Q: The target is MAGI-2 (Membrane Associated Guanylate Kinase Inverted-2): GSSGSSGYKELDVHLRRMESGFGFRILGGDEPGQPILIGAVIAMGSADRDGRLHPGDELVYVDGIPVAGKTHRYVIDLMHHAARNGQVNLTVRRKVLSGPSSG

The starting binder is a nanobody, numbered sequentially along its chain: QVQLVESGGGLVQPGGSLRLSCAASGFTFSSYDMGWYRQAPGKQRELVARFISERFTDYADSVKGRFTISGDNAKNTVYLQMNSLKPEDTAVYYCNAKRWDSDGGVKPEEYWGQGTQVTVSS

Modelled complex:
């Protein structure tokens, strides 16, 4: 195993909107400063079919716009904007458990 | 069937302690924001403490330093340790679980327990 102590990695996730939306649930963001996390990925939805988004991921960008420290309403407003385009790019931060693959 | 069951309430003297429990069934509590709210007679329900995926806890200013929220994944249970209780802490305490749809409205998917009475009186 690597001796590097990198705590988190960022991932870019591109989702296409389905009739059921983007297919994930979020936690937190009741007030500024609270983390916004992926709480669940809905079976057979866009996020599930894509396969990259995991429960526990921290949402940090929506279409390049930072959302760390913002409210759930702020994120949902950005997601509604993305829905008009039929797609969204998410950046999430995920805790590295072991064996990082850095390029 | 989703269910939240609170326990641990009761009558206690000022300065005393109580530990509330909220057992979740029908879902895994770590997939939700878990929180404790309270409502005194004639008052609006207010947030007491919030527990977000074991990574973040938050408290109402009035309880900071006296109350501690924690969770036990193995028992699917969230706790509220209440120390240095004051008469103004008298209320029904409710357990809450909530989360939001990524492209839904502003209303959460939300569940409430039945509540447990805490009375702080000499």
């Amino acid at each position: 195993g690597s001796s590097g102590s990198s705590g988190y990695k960022e991932l870019d996730v591109h989702l296409r909107r389905m009739e059921s939306g983007f297919g994930f649930r979020i936690l937190g963001g009741d007030e500024p400063g609270q983390p916004i996390l992926i709480g669940a990925v809905i079976a057979m939805g866009s996020a599930d079919r894509d396969g990259r988004l995991h429960p526990g991921d921290e949402l940090v960008y929506v279409d390049g716009i930072p959302v760390a420290g913002k409210t759930h309403r702020y994120v949902i407003d950005l997601m509604h904007h993305a829905a008009r385009n039929g797609q969204v790019n998410l950046t999430v931060r995920r805790k590295v458990l072991s064996g990082p693959s850095s390029g | 069937q989703v269910q939240l069951v609170e326990s641990g309430g009761g009558l206690v003297q000022p300065g005393g302690s109580l530990r509330l429990s909220c057992a979740a069934s029908g879902f895994t509590f770590s997939s939700y924001d878990m929180g404790w709210y309270r409502q005194a007679p004639g008052k609006q329900r207010e947030l007491v403490a919030r527990f977000i995926s074991e990574r973040f806890t938050d408290y109402a200013d009035s309880v900071k330093g006296r109350f501690t929220i924690s969770g036990d994944n193995a028992k699917n249970t969230v706790y509220l340790q209440m120390n240095s209780l004051k008469p103004e802490d008298t209320a029904v305490y409710y357990c809450n679980a909530k989360r939001w749809d990524s492209d839904g409205g502003v209303k959460p998917e939300e569940y409430w327990g039945q509540g447990t009475q805490v009375t702080v009186s000499s």

A: Every structure, gain, loss and neutral effect here is a computational estimate, not a measurement.

Q: What happens on changing binder tryptophan 100 to arginine and serine 102 to alanine?

A: Both sit in CDR3. Trp100 pairs backbones with target Ile26 and contacts His72 and Ile76; Ser102 pairs with target Phe24. Predicted affinity falls sharply, leaving no reliable binding geometry. Putting a charge against two isoleucines is a plausible cause, though neither mutation is isolated.

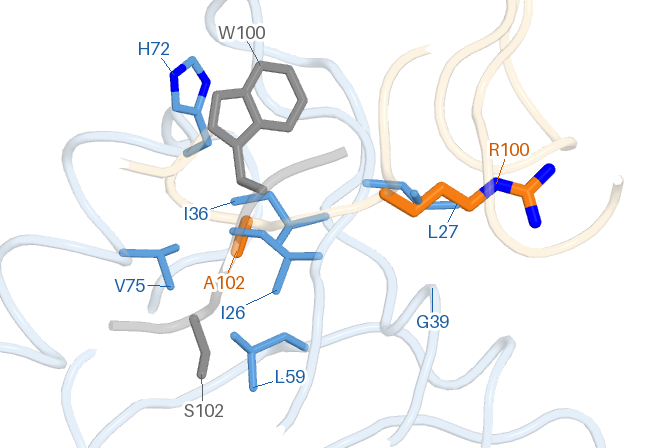
Tryptophan 100 to arginine and serine 102 to alanine are overlaid on the reference pose, old side chains gray and new orange, with target residues including Ile26 and His72 blue. Here and below, any dashes link polar atoms that lie close in one sampled model; the discussion ignores those that don't recur across predictions.

Q: What about phenylalanine 56 to tyrosine, serine 102 to arginine and aspartate 103 to valine?

A: Phe56, in CDR2, rests against target Gln34 and Pro35, Ser102 meets Phe24, and Asp103 forms a salt bridge with target Arg17. The modelled interaction gets much weaker, and the binder's placement becomes uncertain. Arginine may crowd the target strand, while valine cannot keep the bridge.

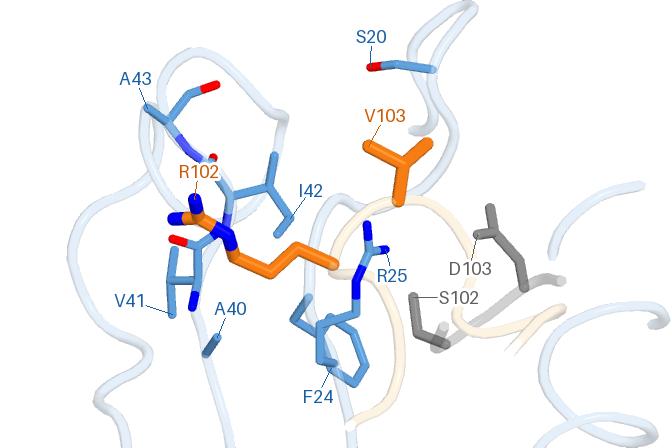
Serine 102 to arginine and aspartate 103 to valine are overlaid on the reference pose near target Phe24 and Arg25.

Q: And arginine 50 to proline, lysine 98 to arginine and tryptophan 100 to lysine?

A: Arg50 and Lys98 both pair with target Asp30, and Trp100 covers target Ile26 and Ile76. This step is predicted to be very damaging, with no dependable complex. Proline may distort the binder's strand, and lysine lacks tryptophan's broad ring.

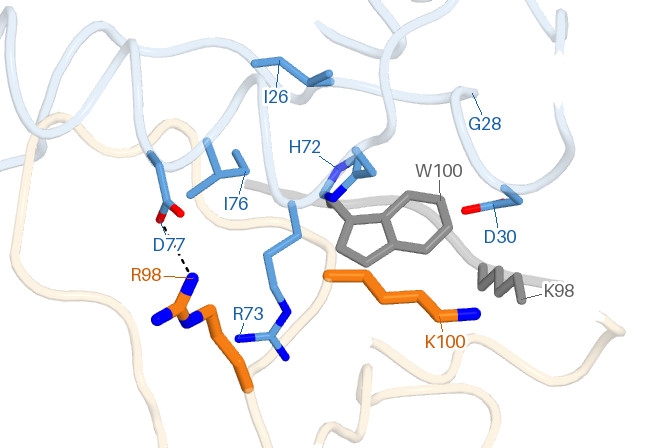
Tryptophan 100 to lysine and lysine 98 to arginine appear with target Ile26, Asp30 and Ile76.

Q: How do arginine 50 to lysine and aspartate 103 to glutamate fare?

A: Arg50 meets target Asp30 and Gln34; Asp103 meets target Arg17, Gly21, Phe22 and His80. Predicted affinity rises, and this becomes the reference, the design that further mutations build on. Both salt bridges survive, and Glu103 now also lies against Arg17. Its extra reach may help, though Lys50 could contribute.

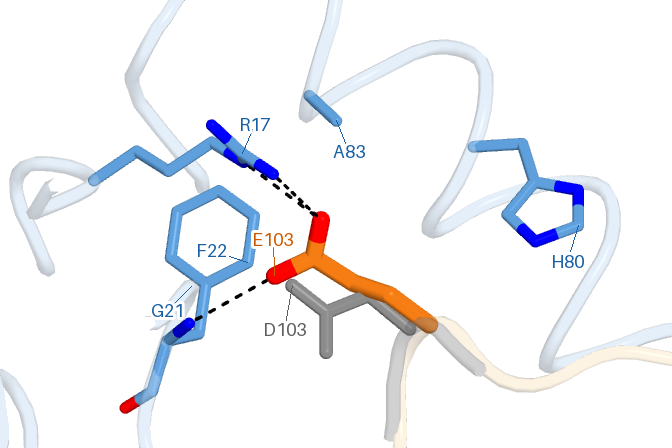
Aspartate 103 to glutamate is shown with target Arg17, Phe22 and His80.

Q: What of serine 31 to glycine, arginine 55 to glutamate and serine 102 to asparagine?

A: The old residues hydrogen-bond to the target backbone at Gly39, Gly56 and Phe24, respectively. The combination is predicted to weaken binding greatly, and no trustworthy arrangement emerges. Lost side-chain hydrogen bonds may be responsible.

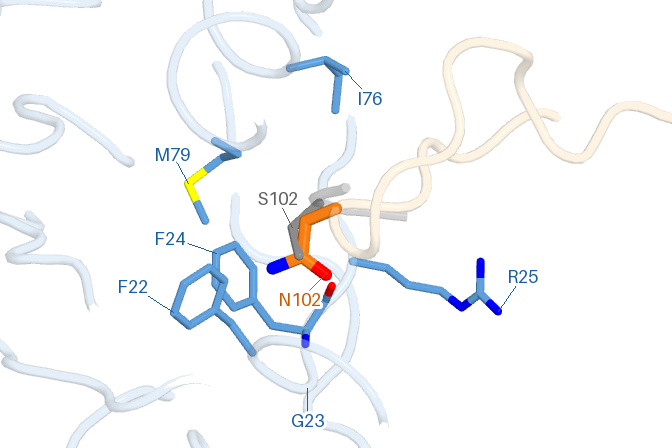
Serine 102 to asparagine appears beside target Phe24 and Met79.

Q: Suppose we change serine 30 to threonine and serine 102 to leucine?

A: Binder Ser30 only grazes target Leu27, while Ser102 bonds to Phe24. The modelled interaction gets weaker. Leu102 reaches target Ile26 and Met79 but loses the backbone pairing, and binder Glu103 loses its hold on target Phe22. Leucine's bulk may displace the loop.

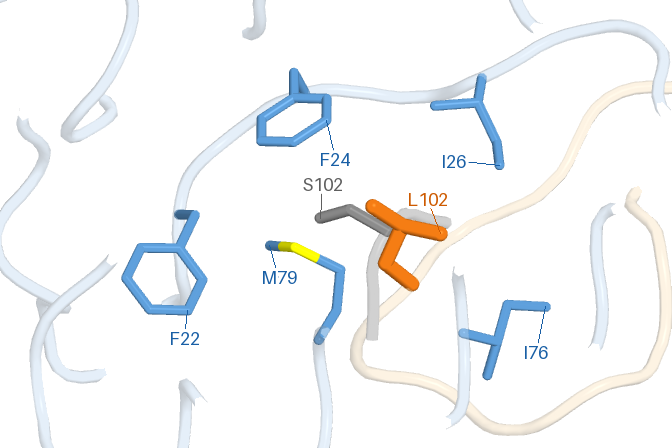
Serine 102 to leucine is drawn among target Phe24, Ile26 and Met79.

Q: And lysine 50 to threonine with aspartate 101 to glutamate?

A: Lys50 forms a salt bridge with target Asp30, as Asp101 does with target Arg25. Predicted affinity falls steeply, and the docking is unresolved. Removing the positive charge is a likely cost, though the longer acid may also fit poorly.

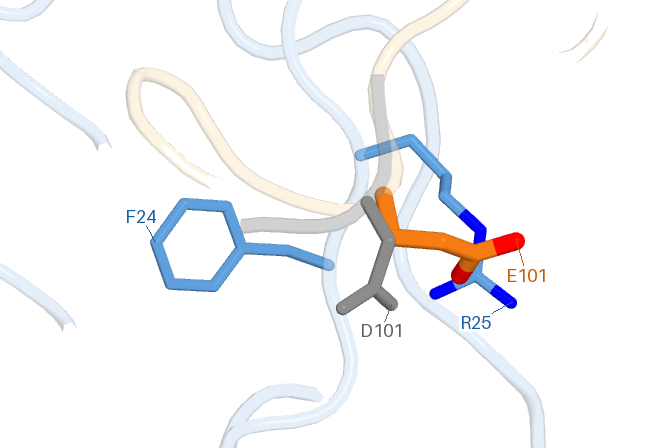
Aspartate 101 to glutamate is overlaid on the reference pose beside target Phe24 and Arg25.

Q: What follows from aspartate 33 to glutamate, arginine 99 to tyrosine and serine 102 to valine?

A: Asp33 and Arg99 sit near like charges, target Asp30 and Arg25, and Ser102 bonds to Phe24. This step is predicted to be advantageous, and all three mutations join the reference. Val102 keeps the backbone pairing while reaching target Ile26 and Met79. Tyr99 lies against Arg25, and Glu33 bonds to the target backbone at Gly28, though it remains near Asp30. Added nonpolar contact and less repulsion at Arg25 may outweigh the loss of binder Asp101's salt bridge.

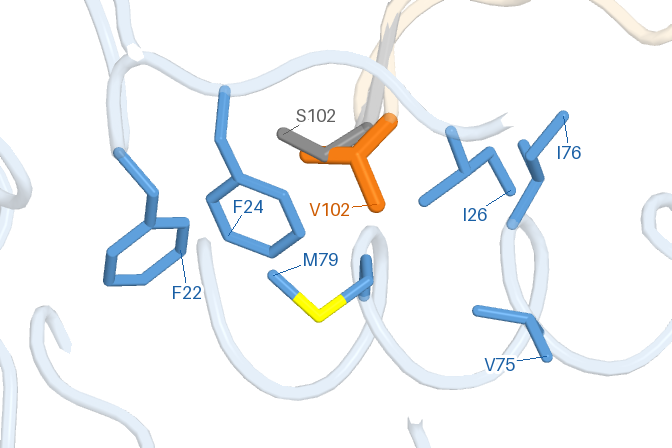
Serine 102 to valine is shown among target Phe24, Ile26 and Met79.

Q: How about tryptophan 100 to threonine and valine 102 to alanine?

A: Trp100 now touches target Ile26, Leu27, His72 and Ile76, and Val102 touches target Phe24, Ile26 and Met79. The modelled interaction gets far weaker, without a credible bound structure. Shrinking both probably leaves this largely hydrophobic groove underfilled.

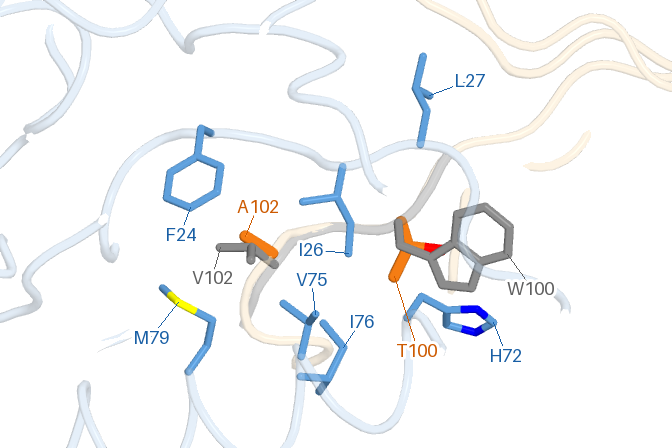
Tryptophan 100 to threonine and valine 102 to alanine appear with target Ile26, His72 and Met79.

Q: And serine 53 to histidine with aspartate 58 to threonine?

A: These CDR2 residues only brush target Leu37 and Gln34, respectively. The pair is predicted to be tolerated, with little change, and the reference stays. His53 finds no lasting contact and Thr58 remains marginal, suggesting both positions are peripheral.

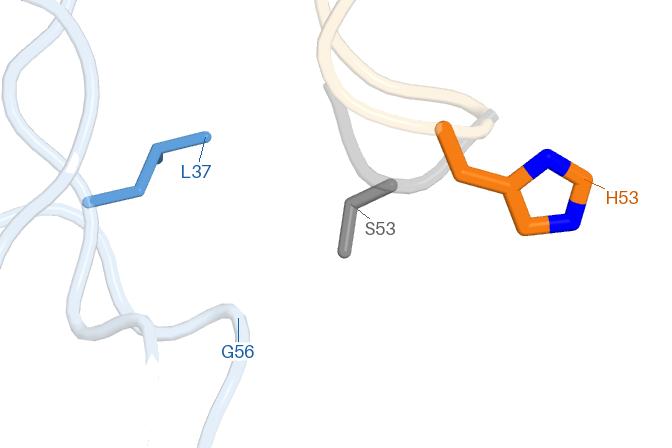
Serine 53 to histidine is drawn with target Leu37 and Gly56.

Q: What do glutamate 103 to leucine and valine 106 to isoleucine do?

A: Glu103 bridges to target Arg17 and bonds to the Phe22 backbone; Val106 leans on target Arg73. Predicted affinity falls. Leu103 adds contact with target Met79, His80 and Ala83, and Ile106 keeps Arg73, but both of glutamate's polar links disappear, as does binder Val102's backbone pairing. Nonpolar contact seems a poor substitute here.

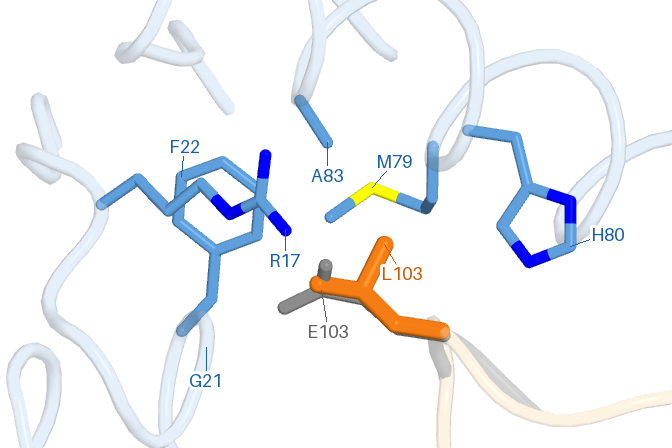
Glutamate 103 to leucine is shown with target Arg17, Phe22 and Ala83.

Q: What about tyrosine 32 to lysine and glutamate 103 to tyrosine?

A: Tyr32, in CDR1, skims target Arg25 and Leu27, while Glu103 holds Arg17. These mutations are predicted to weaken binding severely, leaving the binder's position in doubt. Tyrosine cannot replace the acid's charge, and lysine may repel Arg25.

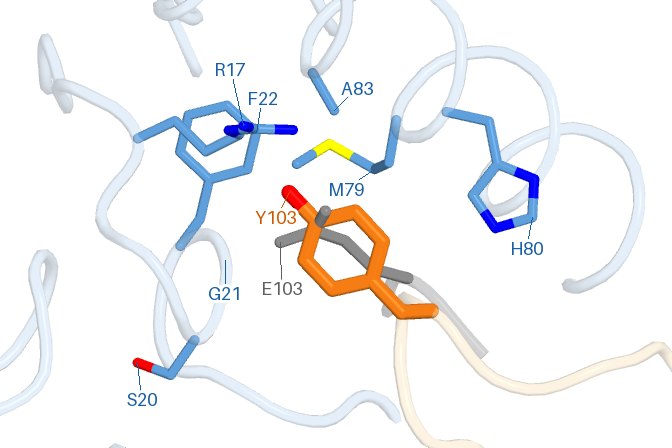
Glutamate 103 to tyrosine appears near target Arg17, Phe22 and His80.

Q: And serine 31 to leucine with valine 106 to tyrosine?

A: Ser31 has faint contact with target Leu27, Gly39 and Ala40, and Val106 meets only Arg73. The modelled interaction gets stronger, making this the reference. Leu31 settles against target Ala40 and Pro55, while Tyr106 spans target Arg73, Ile76 and Asp77, hydrogen-bonding to the aspartate. Both larger side chains appear to cover unused surface, so either could account for the gain.

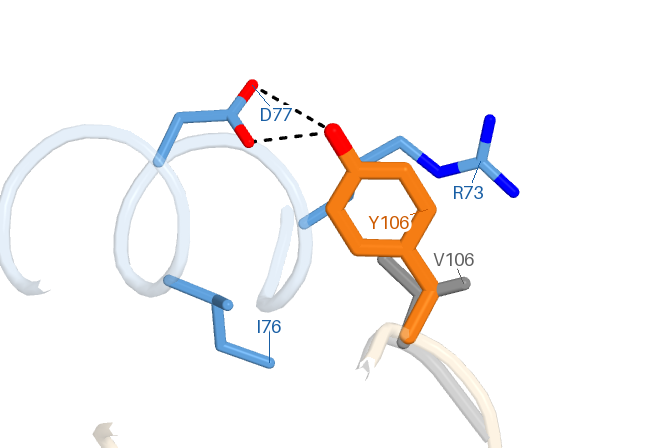
Valine 106 to tyrosine is drawn with target Arg73, Ile76 and Asp77.

Q: How do tryptophan 100 to valine and valine 102 to isoleucine compare?

A: The old pair occupies the groove around target Ile26, Ile76 and Met79, with Trp100 also hydrogen-bonding to target His72. Predicted affinity falls a long way. Ile102 keeps valine's partners and Val100 keeps the backbone pairing, but the His72 bond and contact with target Leu27 vanish. Hydrophobicity without the ring's size is probably insufficient, although isoleucine may share the blame.

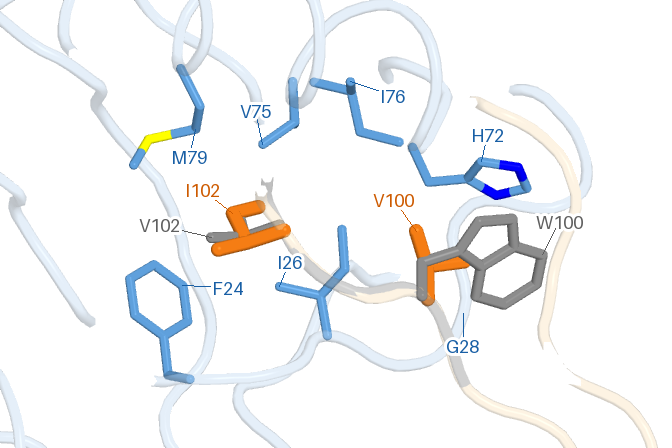
Tryptophan 100 to valine and valine 102 to isoleucine are shown with target Ile26, His72 and Met79.

Q: What comes of isoleucine 52 to leucine and glycine 104 to serine?

A: Ile52 contacts target Leu27 and Leu37, and Gly104's backbone bonds to target His80. The step is predicted to be damaging. Leu52 adds target Gly28, but binder positions 103 and 104 both lose their backbone bonds to His80. Glycine may permit a turn that serine resists.

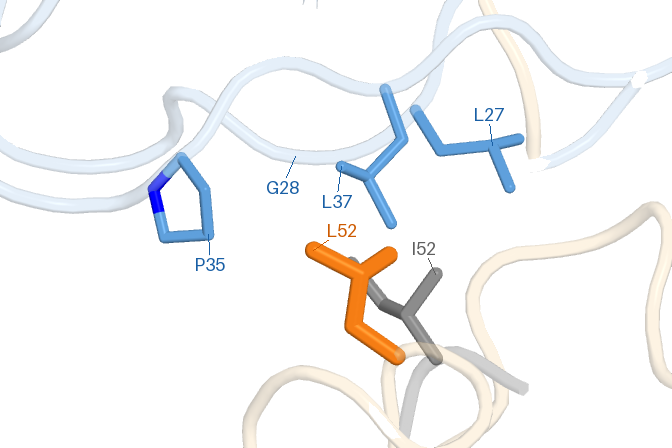
Isoleucine 52 to leucine appears with target Leu27, Gly28 and Leu37.

Q: And isoleucine 52 to valine, tyrosine 99 to glutamate and valine 102 to isoleucine?

A: Ile52 touches those same leucines, Tyr99 rests on and hydrogen-bonds to target Arg25, and Val102 sits in the groove. The modelled interaction gets much weaker, with no geometry reliable enough to explain why. Lost contact at 52 and 99, or crowding at 102, could contribute.

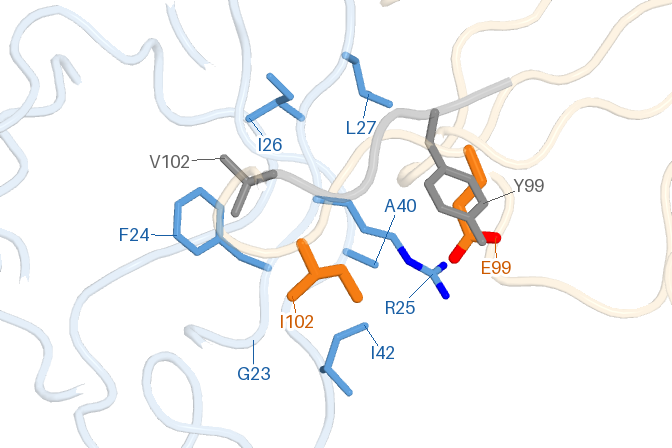
Valine 102 to isoleucine and tyrosine 99 to glutamate are overlaid on the reference pose near target Phe24, Arg25 and Ile26.

Q: What about aspartate 58 to threonine, tyrosine 99 to aspartate and tyrosine 106 to arginine?

A: Asp58 scarcely reaches target Gln34, Tyr99 engages Arg25, and Tyr106 covers target Arg73, Ile76 and Asp77. Predicted affinity falls. New salt bridges form, including Asp99 with Arg25 and Arg106 with Asp77, while Thr58 stays marginal. However, Arg106 gives up the ring's contacts and sits near the positive Arg73, which may cost more than the bridges return.

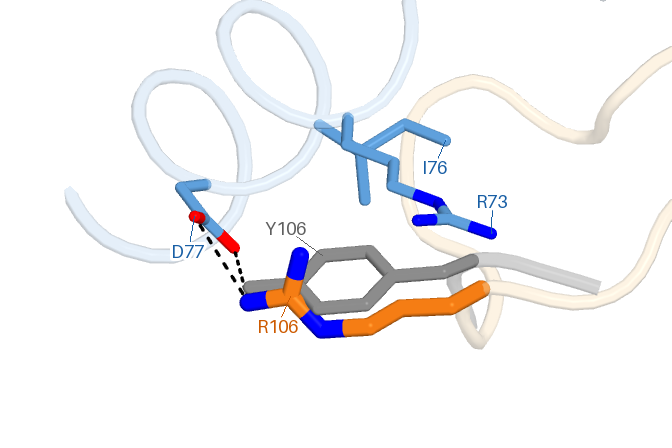
Tyrosine 106 to arginine is shown with target Arg73, Ile76 and Asp77.

Q: Which design comes out best overall?

A: It carries Leu31, Glu33, Lys50, Tyr99, Val102, Glu103 and Tyr106, and is predicted to bind far more strongly than the start: QVQLVESGGGLVQPGGSLRLSCAASGFTFSLYEMGWYRQAPGKQRELVAKFISERFTDYADSVKGRFTISGDNAKNTVYLQMNSLKPEDTAVYYCNAKYWDVEGGYKPEEYWGQGTQVTVSS

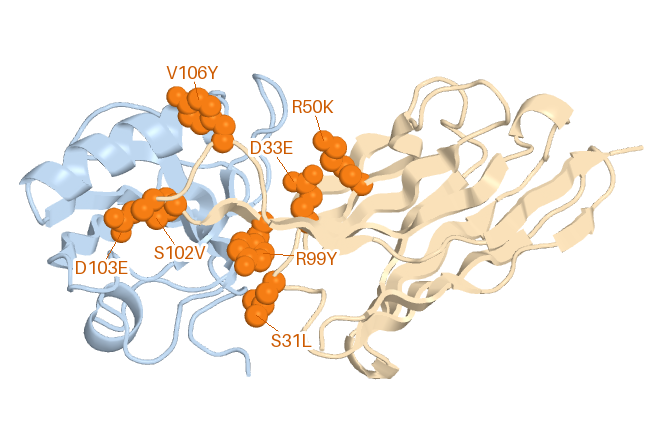
The whole complex shows the target in pale blue and the binder in pale orange, with side chains that differ from the start as orange spheres.

Q: What does this target want from a binder?

A: The predictions favor a CDR3 that pairs with the target backbone at Ile26 and fills the adjoining groove, using a large aromatic at 100 and a compact hydrophobic valine at 102. They favor an acid at 103 for target Arg17, glycine at 104 beside target His80, and tyrosines at 99 and 106 against target Arg25 and Arg73. Around that core, a positive residue at 50 suits target Asp30, and binder Leu31, Ile52 and Phe56 supply nonpolar contact.

They disfavor shrinking or charging position 100, going larger than valine at 102, removing the charges at 50 or 103, and trading the tyrosines for salt bridges. Because the mutations come in groups, each preference remains an inference.